Designing a minibinder for a Streptosporangiales N-acetyltransferase

This site on a Streptosporangiales N-acetyltransferase poses a problem of mixed chemistry. Aspartates and arginines lie among aromatic and aliphatic side chains, spread over helices, strands and loops, so a binder must cover greasy surface without stranding the charges beside it. All structures and outcomes here are computed by a predictive model, and none is a laboratory measurement.

Target sequence: MTAYREAVADDLPAMADIFVAAWRSGYRGVVPDEVIDALDADTVAADLAARLDDPGLTTVLAVGAGGRPVGFVRYGDDADHPGEGYLAALYVHPAASGAGVGRGLLGRAIDAMPGVDVRLWVFEDNDRARALYERAGFRPEGARLTDPRWRTPQARYLRPGGPGSPEGDAPAPS

Starting binder: MLGMDYTPSPESMKLIEEFARRHGFDLVELVYGVALVAHIRATNPEAIREALEEVLEEKRRRSR

The predicted pose of the binder on its target:
Amino acid sequence: MTAYREAVADDLPAMADIFVAAWRSGYRGVVPDEVIDALDADTVAADLAARLDDPGLTTVLAVGAGGRPVGFVRYGDDADHPGEGYLAALYVHPAASGAGVGRGLLGRAIDAMPGVDVRLWVFEDNDRARALYERAGFRPEGARLTDPRWRTPQARYLRPGGPGSPEGDAPAPS
Amino acid sequence: MLGMDYTPSPESMKLIEEFARRHGFDLVELVYGVALVAHIRATNPEAIREALEEVLEEKRRRSR
């Protein structure tokens, strides 16, 4: 049974452990080993904390049996596309992998941003994450970046907000 | 600091690269610095210029 709640500062150590475990388990062969090997839980916790007070972002924690955090998602307003959504992070602890936690977190983020386009960045070689996003209606939209921190190509994905979105050629209703 | 939930736009990455060259930053360190400016989430050039100035001010304080 997985429960969901907004993360608070006391959750930061557990979130950092989830992040480090997910990177060490899932990102070997995606990003260079030295990037993964340099991860430090205290540094990750500080990084996660920097955005916890950001009013434009929401961080939702997935909590498994015994109250143990097993994943988190961070999402909010796309500051570059006002009124549209952005998925900033999605991580599941490897021990909870395959139990639908990632799908549950993603669904909650999407449902919290109804009727608008949602963007995210995903490593091109991360087949598991790409499959998850594609099943939810995300598709690559063309922008690509090789960030010097990770030295691995990322692609931007877009999930359209729905039929007759404001970007349409002509007003649909009325 | 990692900035894991922050990805600069391709246009803004060019701005970061030029700023690094102009001010003698290591590029990777500068991207980390920009990513960790707590009040910035926008990745467009205007927002990035603001973040870059904050990173430069931080470097100056730490050098005193």

The 64-residue binder begins with a loop that lies against the target's Phe19, Asp47 and Arg149. Its two helices meet the target loop around Pro148, and a later binder loop reaches the target's Asp54 and Asp80. Each trial alters the incumbent, the best design so far, and every replacement is in the binder.

Trial 1. Relative to the incumbent, the variant with aspartate in place of Met1 and asparagine in place of Met13 is predicted to bind far worse. Met1, at the tip of the opening loop, only grazes the target's Thr43 and Asp47, while Met13 in the first helix rests on the target's Leu145, Asp147 and Pro148. The model cannot place the variant with confidence. Charge repulsion near Asp47 and loss of nonpolar cover are both plausible causes.

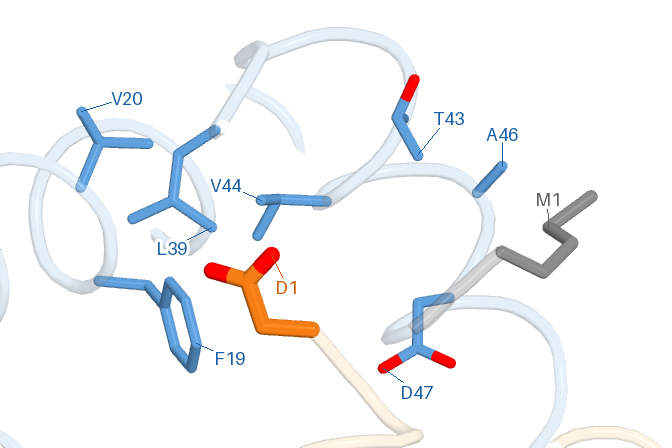
Aspartate in place of Met1, overlaid on the earlier pose near the target's Thr43 and Asp47, with the old side chain gray, the new one orange and target residues blue. These views use one predicted model apiece and draw its polar contacts as dashes; some don't hold up in repeat predictions, and the text doesn't count them.

Trial 2. For this binder, tryptophan in place of Tyr6 with leucine in place of Met13 is predicted to help binding. Position 6, in the opening loop, keeps its backbone hydrogen bond to the target's Arg149. Leu13 touches only Pro148 of the target residues that methionine reached. The contacts do not explain the gain, and neither replacement can be credited alone. Both carry forward in the new incumbent.

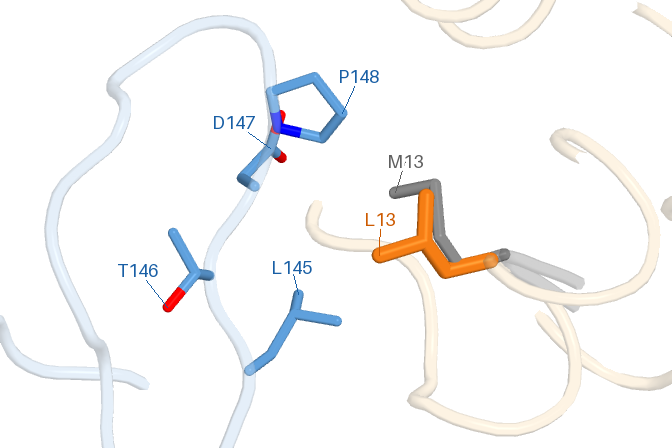
Leucine in place of Met13, with the target's Leu145, Asp147 and Pro148.

Trial 3. For the variant with alanine in place of Leu2 and methionine in place of Leu27, we'd expect weaker binding than the incumbent's. Leu2 lies against the target's Thr43, Val44 and Asp47, and its backbone hydrogen-bonds to the target's Asp47 and Arg149. Alanine keeps only the Arg149 bond. Met27, in the second helix, still meets the target's Pro148, so lost packing at position 2 is the likelier cause.

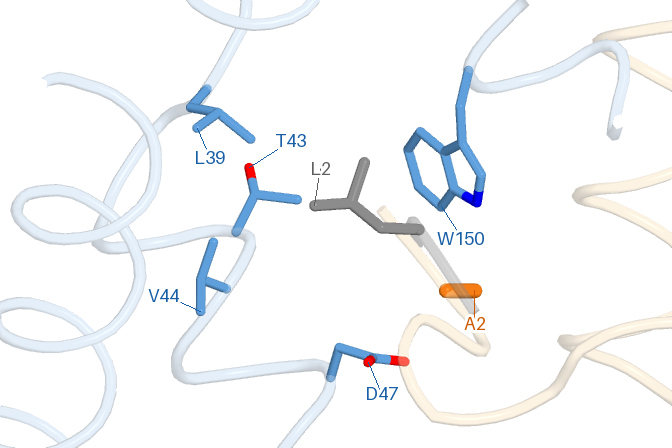
Alanine in place of Leu2, with the target's Thr43, Val44 and Asp47.

Trial 4. Against the incumbent, the variant with phenylalanine in place of Val28 and glutamine in place of Arg41 is predicted to bind much worse. In the second helix, Phe28 keeps valine's contact with the target's Pro148 and adds Arg149. Arg41, in the later loop, forms a salt bridge with the target's Asp54 and leans on its Gly56 and Leu57. Neutral glutamine retains only a hydrogen bond to the target's Asp77 backbone. Those losses may matter, though the bulky ring could also contribute.

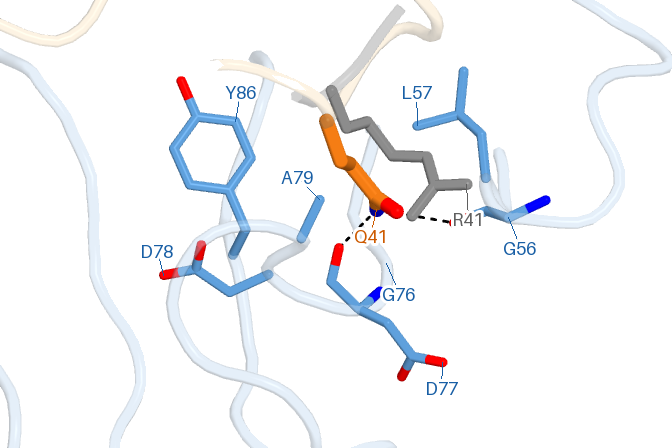
Glutamine in place of Arg41, with the target's Gly56, Leu57 and Asp77.

Trial 5. Arginine in place of Leu2 with aspartate in place of Val31 is predicted to hinder binding severely. Leu2 covers the target's Val44, and Val31 in the second helix sits against the target's Pro148 and Arg149. No reliable bound arrangement emerges for the variant. Although opposite charges lie near both positions, pairing with them may not repay the cost of burying charged groups where hydrocarbon was.

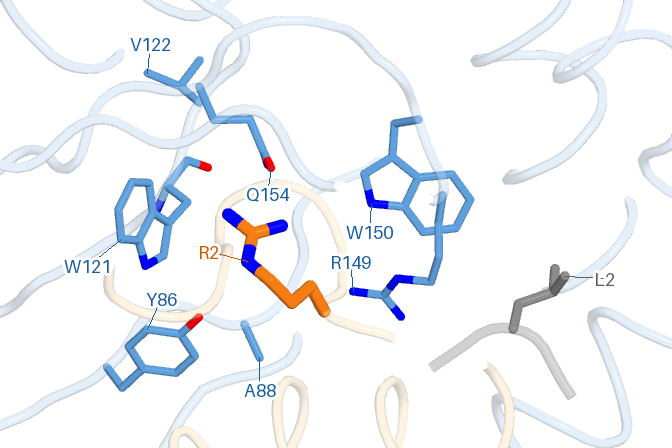
Arginine in place of Leu2, overlaid on the earlier pose, with the target's Trp121, Arg149 and Trp150.

Trial 6. With glycine in place of Leu27 and lysine in place of Arg41, we'd expect far weaker binding than the incumbent's. Glycine nearly loses leucine's contact with the target's Pro148 and may loosen the helix. Lysine keeps the positive charge but finds no lasting partner, suggesting that charge alone cannot reproduce arginine's contacts. The binder's Thr43 and Asn44 also lose hydrogen bonds to the target's Asp80.

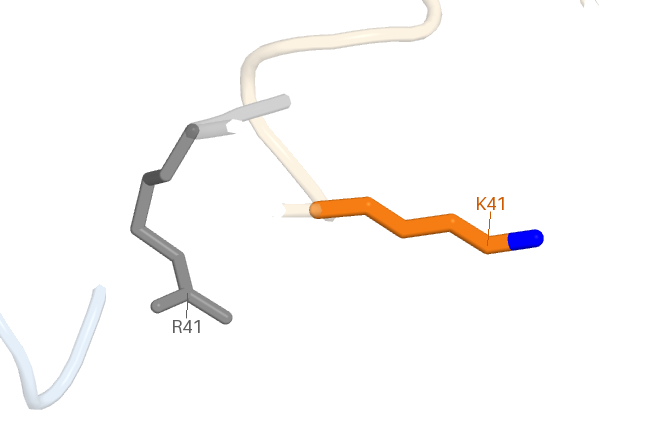
Lysine in place of Arg41, with the old binder overlaid on the new pose and no target residue near enough to draw.

Trial 7. Relative to the incumbent, the design with glutamate in place of Met1 and phenylalanine in place of Tyr32 is predicted to bind far worse. Met1 rests on the target's Ala46 and Asp47, whereas glutamate makes only a backbone hydrogen bond to Asp47. Phe32, in the second helix, keeps contact with the target's Arg149 and adds Trp150. An acid beside Asp47 is suspect, as in trial 1, but loss of the tyrosine hydroxyl cannot be excluded.

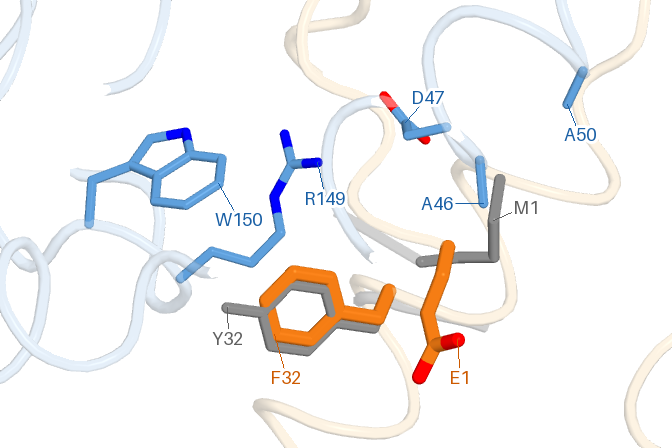
Glutamate in place of Met1 and phenylalanine in place of Tyr32, with the target's Asp47, Arg149 and Trp150.

Trial 8. For this binder, arginine in place of Tyr32 with leucine in place of Ala35 is predicted to hinder binding greatly. Position 32 leaves the target's Arg149 for its Thr43 and a salt bridge with Asp47. Further along the helix, position 35 trades a backbone hydrogen bond to the target's Arg51 for contact with Asp47. The binder shifts, and its Leu2 and Gly3 lose backbone bonds to the target's Arg149 and Asp47, respectively. The new salt bridge apparently cannot compensate.

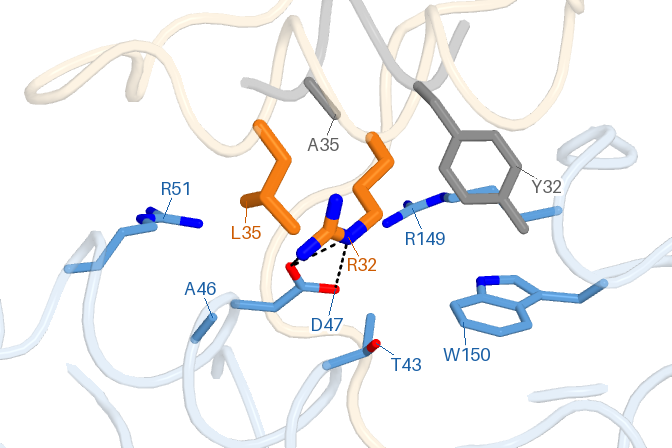
Arginine in place of Tyr32 and leucine in place of Ala35, with the target's Asp47, Arg51 and Arg149.

Trial 9. For the variant with alanine in place of Val31 and glutamate in place of Arg41, we'd expect much weaker binding than the incumbent's. Alanine still touches the target's Arg149 but no longer reaches Pro148. Glutamate gives up arginine's contacts and merely brushes the target's Ala79, while the binder's Thr43 and Asn44 lose hydrogen bonds to the target's Asp80. This acidic region plausibly repels another negative charge.

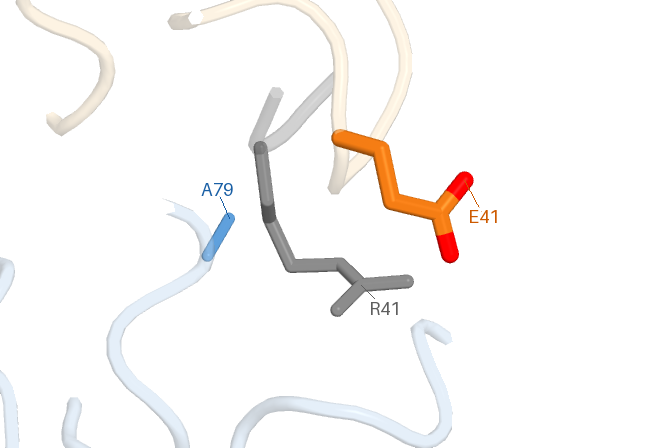
Glutamate in place of Arg41 near the target's Ala79, with the old binder overlaid on the new pose.

Trial 10. Compared with the incumbent, the variant with tyrosine in place of Leu2 and histidine in place of Tyr32 is predicted to bind about the same. Tyr2 loses the target's Asp47 but keeps Thr43, Val44 and Arg149, adds Leu39, and hydrogen-bonds to the backbone of the target's Ala38 and Asp40. His32 stays against the target's Arg149 and adds Trp150. Both rings seem tolerated, unless a gain masks a loss. The incumbent stays.

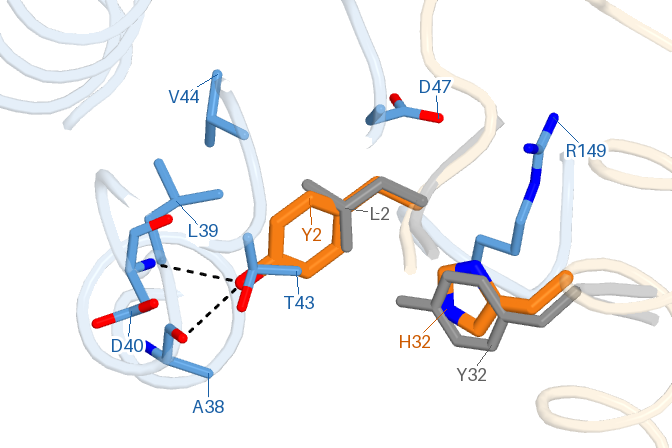
Tyrosine in place of Leu2 and histidine in place of Tyr32, with the target's Leu39, Val44 and Arg149.

Trial 11. Serine in place of Tyr32 with valine in place of Thr43 is predicted to hinder binding sharply. Serine scarcely reaches the target's Arg149, which the ring covered. The binder's Thr43, in the later loop, hydrogen-bonds to the target's Asp80 through both backbone and side chain. Valine, similar in shape but lacking the hydroxyl, makes neither bond, and the binder's Arg41 loses its salt bridge. Either replacement could account for the decline.

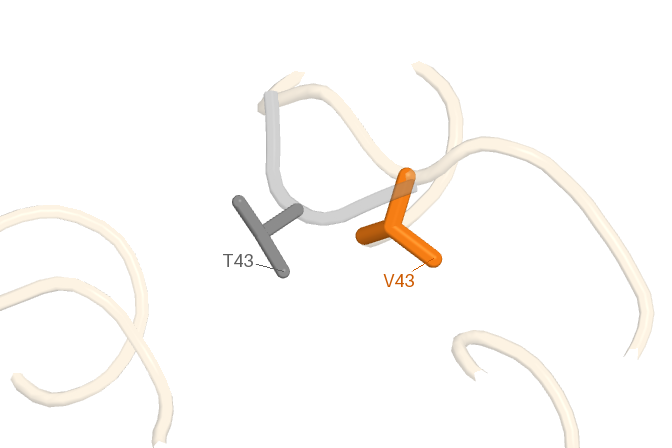
Valine in place of the binder's Thr43, with the old binder overlaid on the new pose and no target residue near enough to draw.

Trial 12. With methionine in place of Pro10 and tyrosine in place of Ile40, we'd expect weaker binding than the incumbent's. Both original residues only skim the target. Met10, in the first helix, settles on the target's Leu145, and Tyr40, in the later loop, on its Asp54. However, the binder's Asn44 loses its hydrogen bonds to the target's Asp80. The ring may displace that loop, or the helix may miss proline's rigidity.

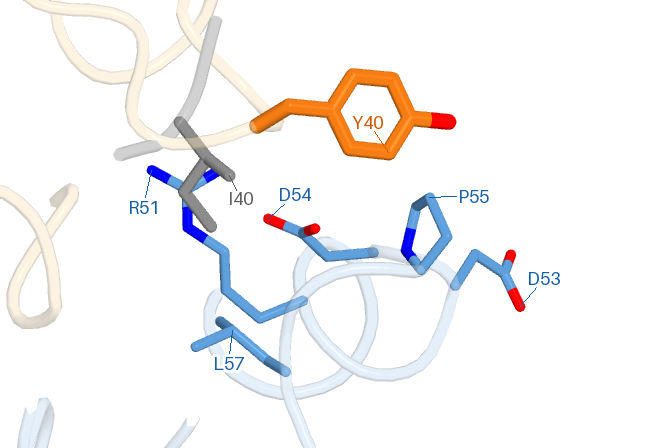
Tyrosine in place of Ile40, with the target's Arg51, Asp54 and Leu57.

Trial 13. Relative to the incumbent, the design with isoleucine in place of Thr7 and asparagine in place of Arg41 is predicted to bind worse. In the opening loop, Ile7 keeps threonine's contact with the target's Trp121 but loses Leu145. Asn41 exchanges arginine's partners for a hydrogen bond to the target's Asp78 and contact with its Tyr86. These may explain why the decline is milder than with other replacements of Arg41, though the accompanying changes differ.

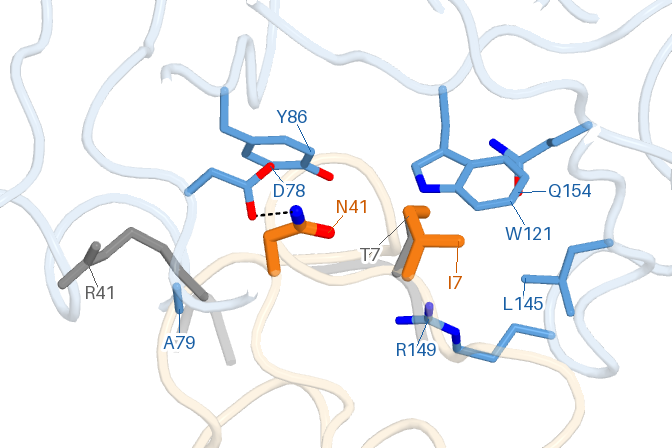
Asparagine in place of Arg41 and isoleucine in place of Thr7, with the target's Asp78, Tyr86 and Trp121.

Trial 14. For this binder, phenylalanine in place of both Met1 and Leu13 is predicted to hinder binding markedly. Phe1 keeps the target's Asp47 but loses Ala46, and Phe13 meets the target's Pro148 as leucine does. Elsewhere, the binder's Leu2 lifts off Asp47 and its Arg41 loses the salt bridge. Rigid rings may fit these positions poorly, though the local contacts hardly explain so large a drop.

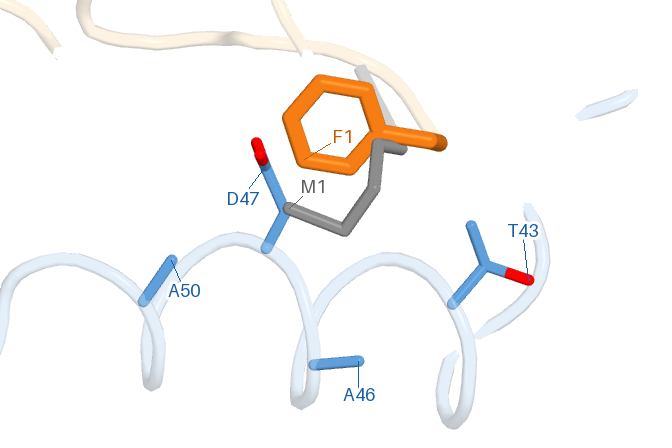
Phenylalanine in place of Met1, with the target's Ala46, Asp47 and Ala50.

Trial 15. For the variant with serine in place of Ile40 and leucine in place of Thr43, we'd expect weaker binding than the incumbent's. Serine, like isoleucine, makes only glancing contact, now with the target's Ala50. Leucine forfeits threonine's hydrogen bonds to the target's Asp80, and the binder's Arg41 slips from the target's Asp54, Gly56 and Leu57. Together with trial 11, this suggests that position 43 needs its hydroxyl.

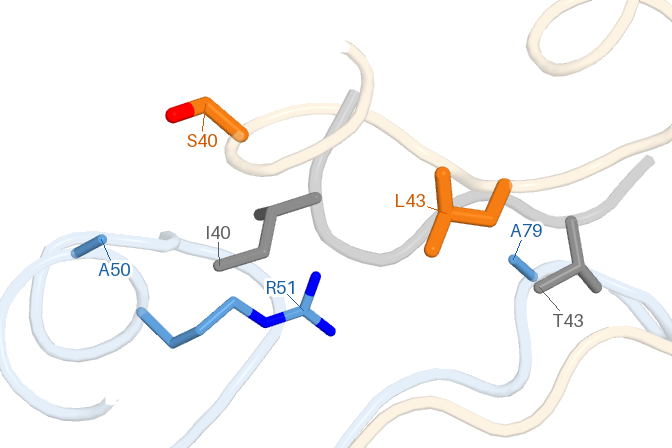
Leucine in place of the binder's Thr43 and serine in place of Ile40 near the target's Ala50, Arg51 and Ala79, with the old binder overlaid on the new pose.

Trial 16. Relative to the incumbent, the variant with phenylalanine in place of Met4 and glycine in place of Ile40 is predicted to bind better. In the opening loop, Phe4 keeps the target's Phe19 and Asp47 and gains Leu48 and Tyr91, giving up Trp150 and a backbone bond to Asp47. Gly40 hardly touches the target, but the binder's His39 and Ala42 now meet the target's Arg51 and Ala79, respectively. Arg41 loses its salt bridge, which therefore seems dispensable here. The ring may fill a hydrophobic pocket better, or glycine may relax its loop. Both replacements carry forward.

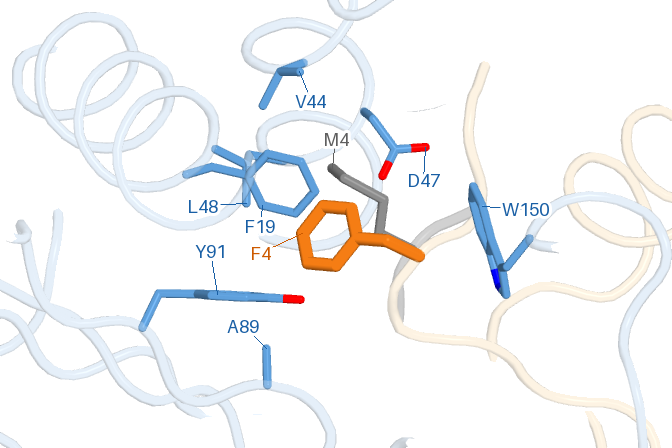
Phenylalanine in place of Met4, with the target's Phe19, Leu48 and Tyr91.

The best design overall comes from trial 16 and differs from the start by Phe4, Trp6, Leu13 and Gly40. It is predicted to bind far better than the starting binder, with a confidently modelled interface.

Final binder: MLGFDWTPSPESLKLIEEFARRHGFDLVELVYGVALVAHGRATNPEAIREALEEVLEEKRRRSR

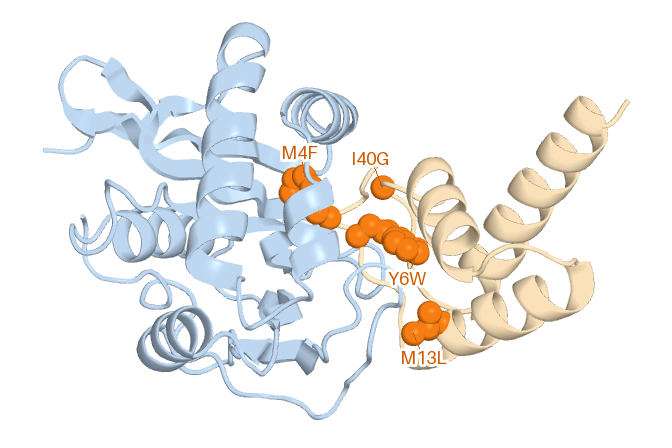
The final complex, with the target pale blue, the binder pale orange and side chains that differ from the start as orange spheres.

The predictions favor an opening loop whose backbone hydrogen-bonds to the target's Asp47 and Arg149, with a large uncharged residue at binder position 2 over the target's Val44 and phenylalanine at position 4 against its Phe19, Leu48 and Tyr91. The binder's Asp5, never varied, pairs with the target's Arg51 and Arg74, while its Thr7 and Pro10 cover the target's Trp121 and Leu145. Aliphatic side chains at binder positions 13, 27, 28 and 31 suit the target's Pro148, and the rings of the binder's Trp6 and Tyr32 suit its Arg149. In the later loop, the predictions favor Gly40, with polar Thr43 and Asn44 bonding to the target's Asp80.

They disfavor acids at binder position 1, charges at 2 and 31, loss of the ring at 32, and purely nonpolar side chains at 43. Every variant replacing the binder's Arg41 fares worse, yet the final design lacks its salt bridge, so its role remains unsettled. Because all replacements come in pairs, these preferences for individual positions remain inferences.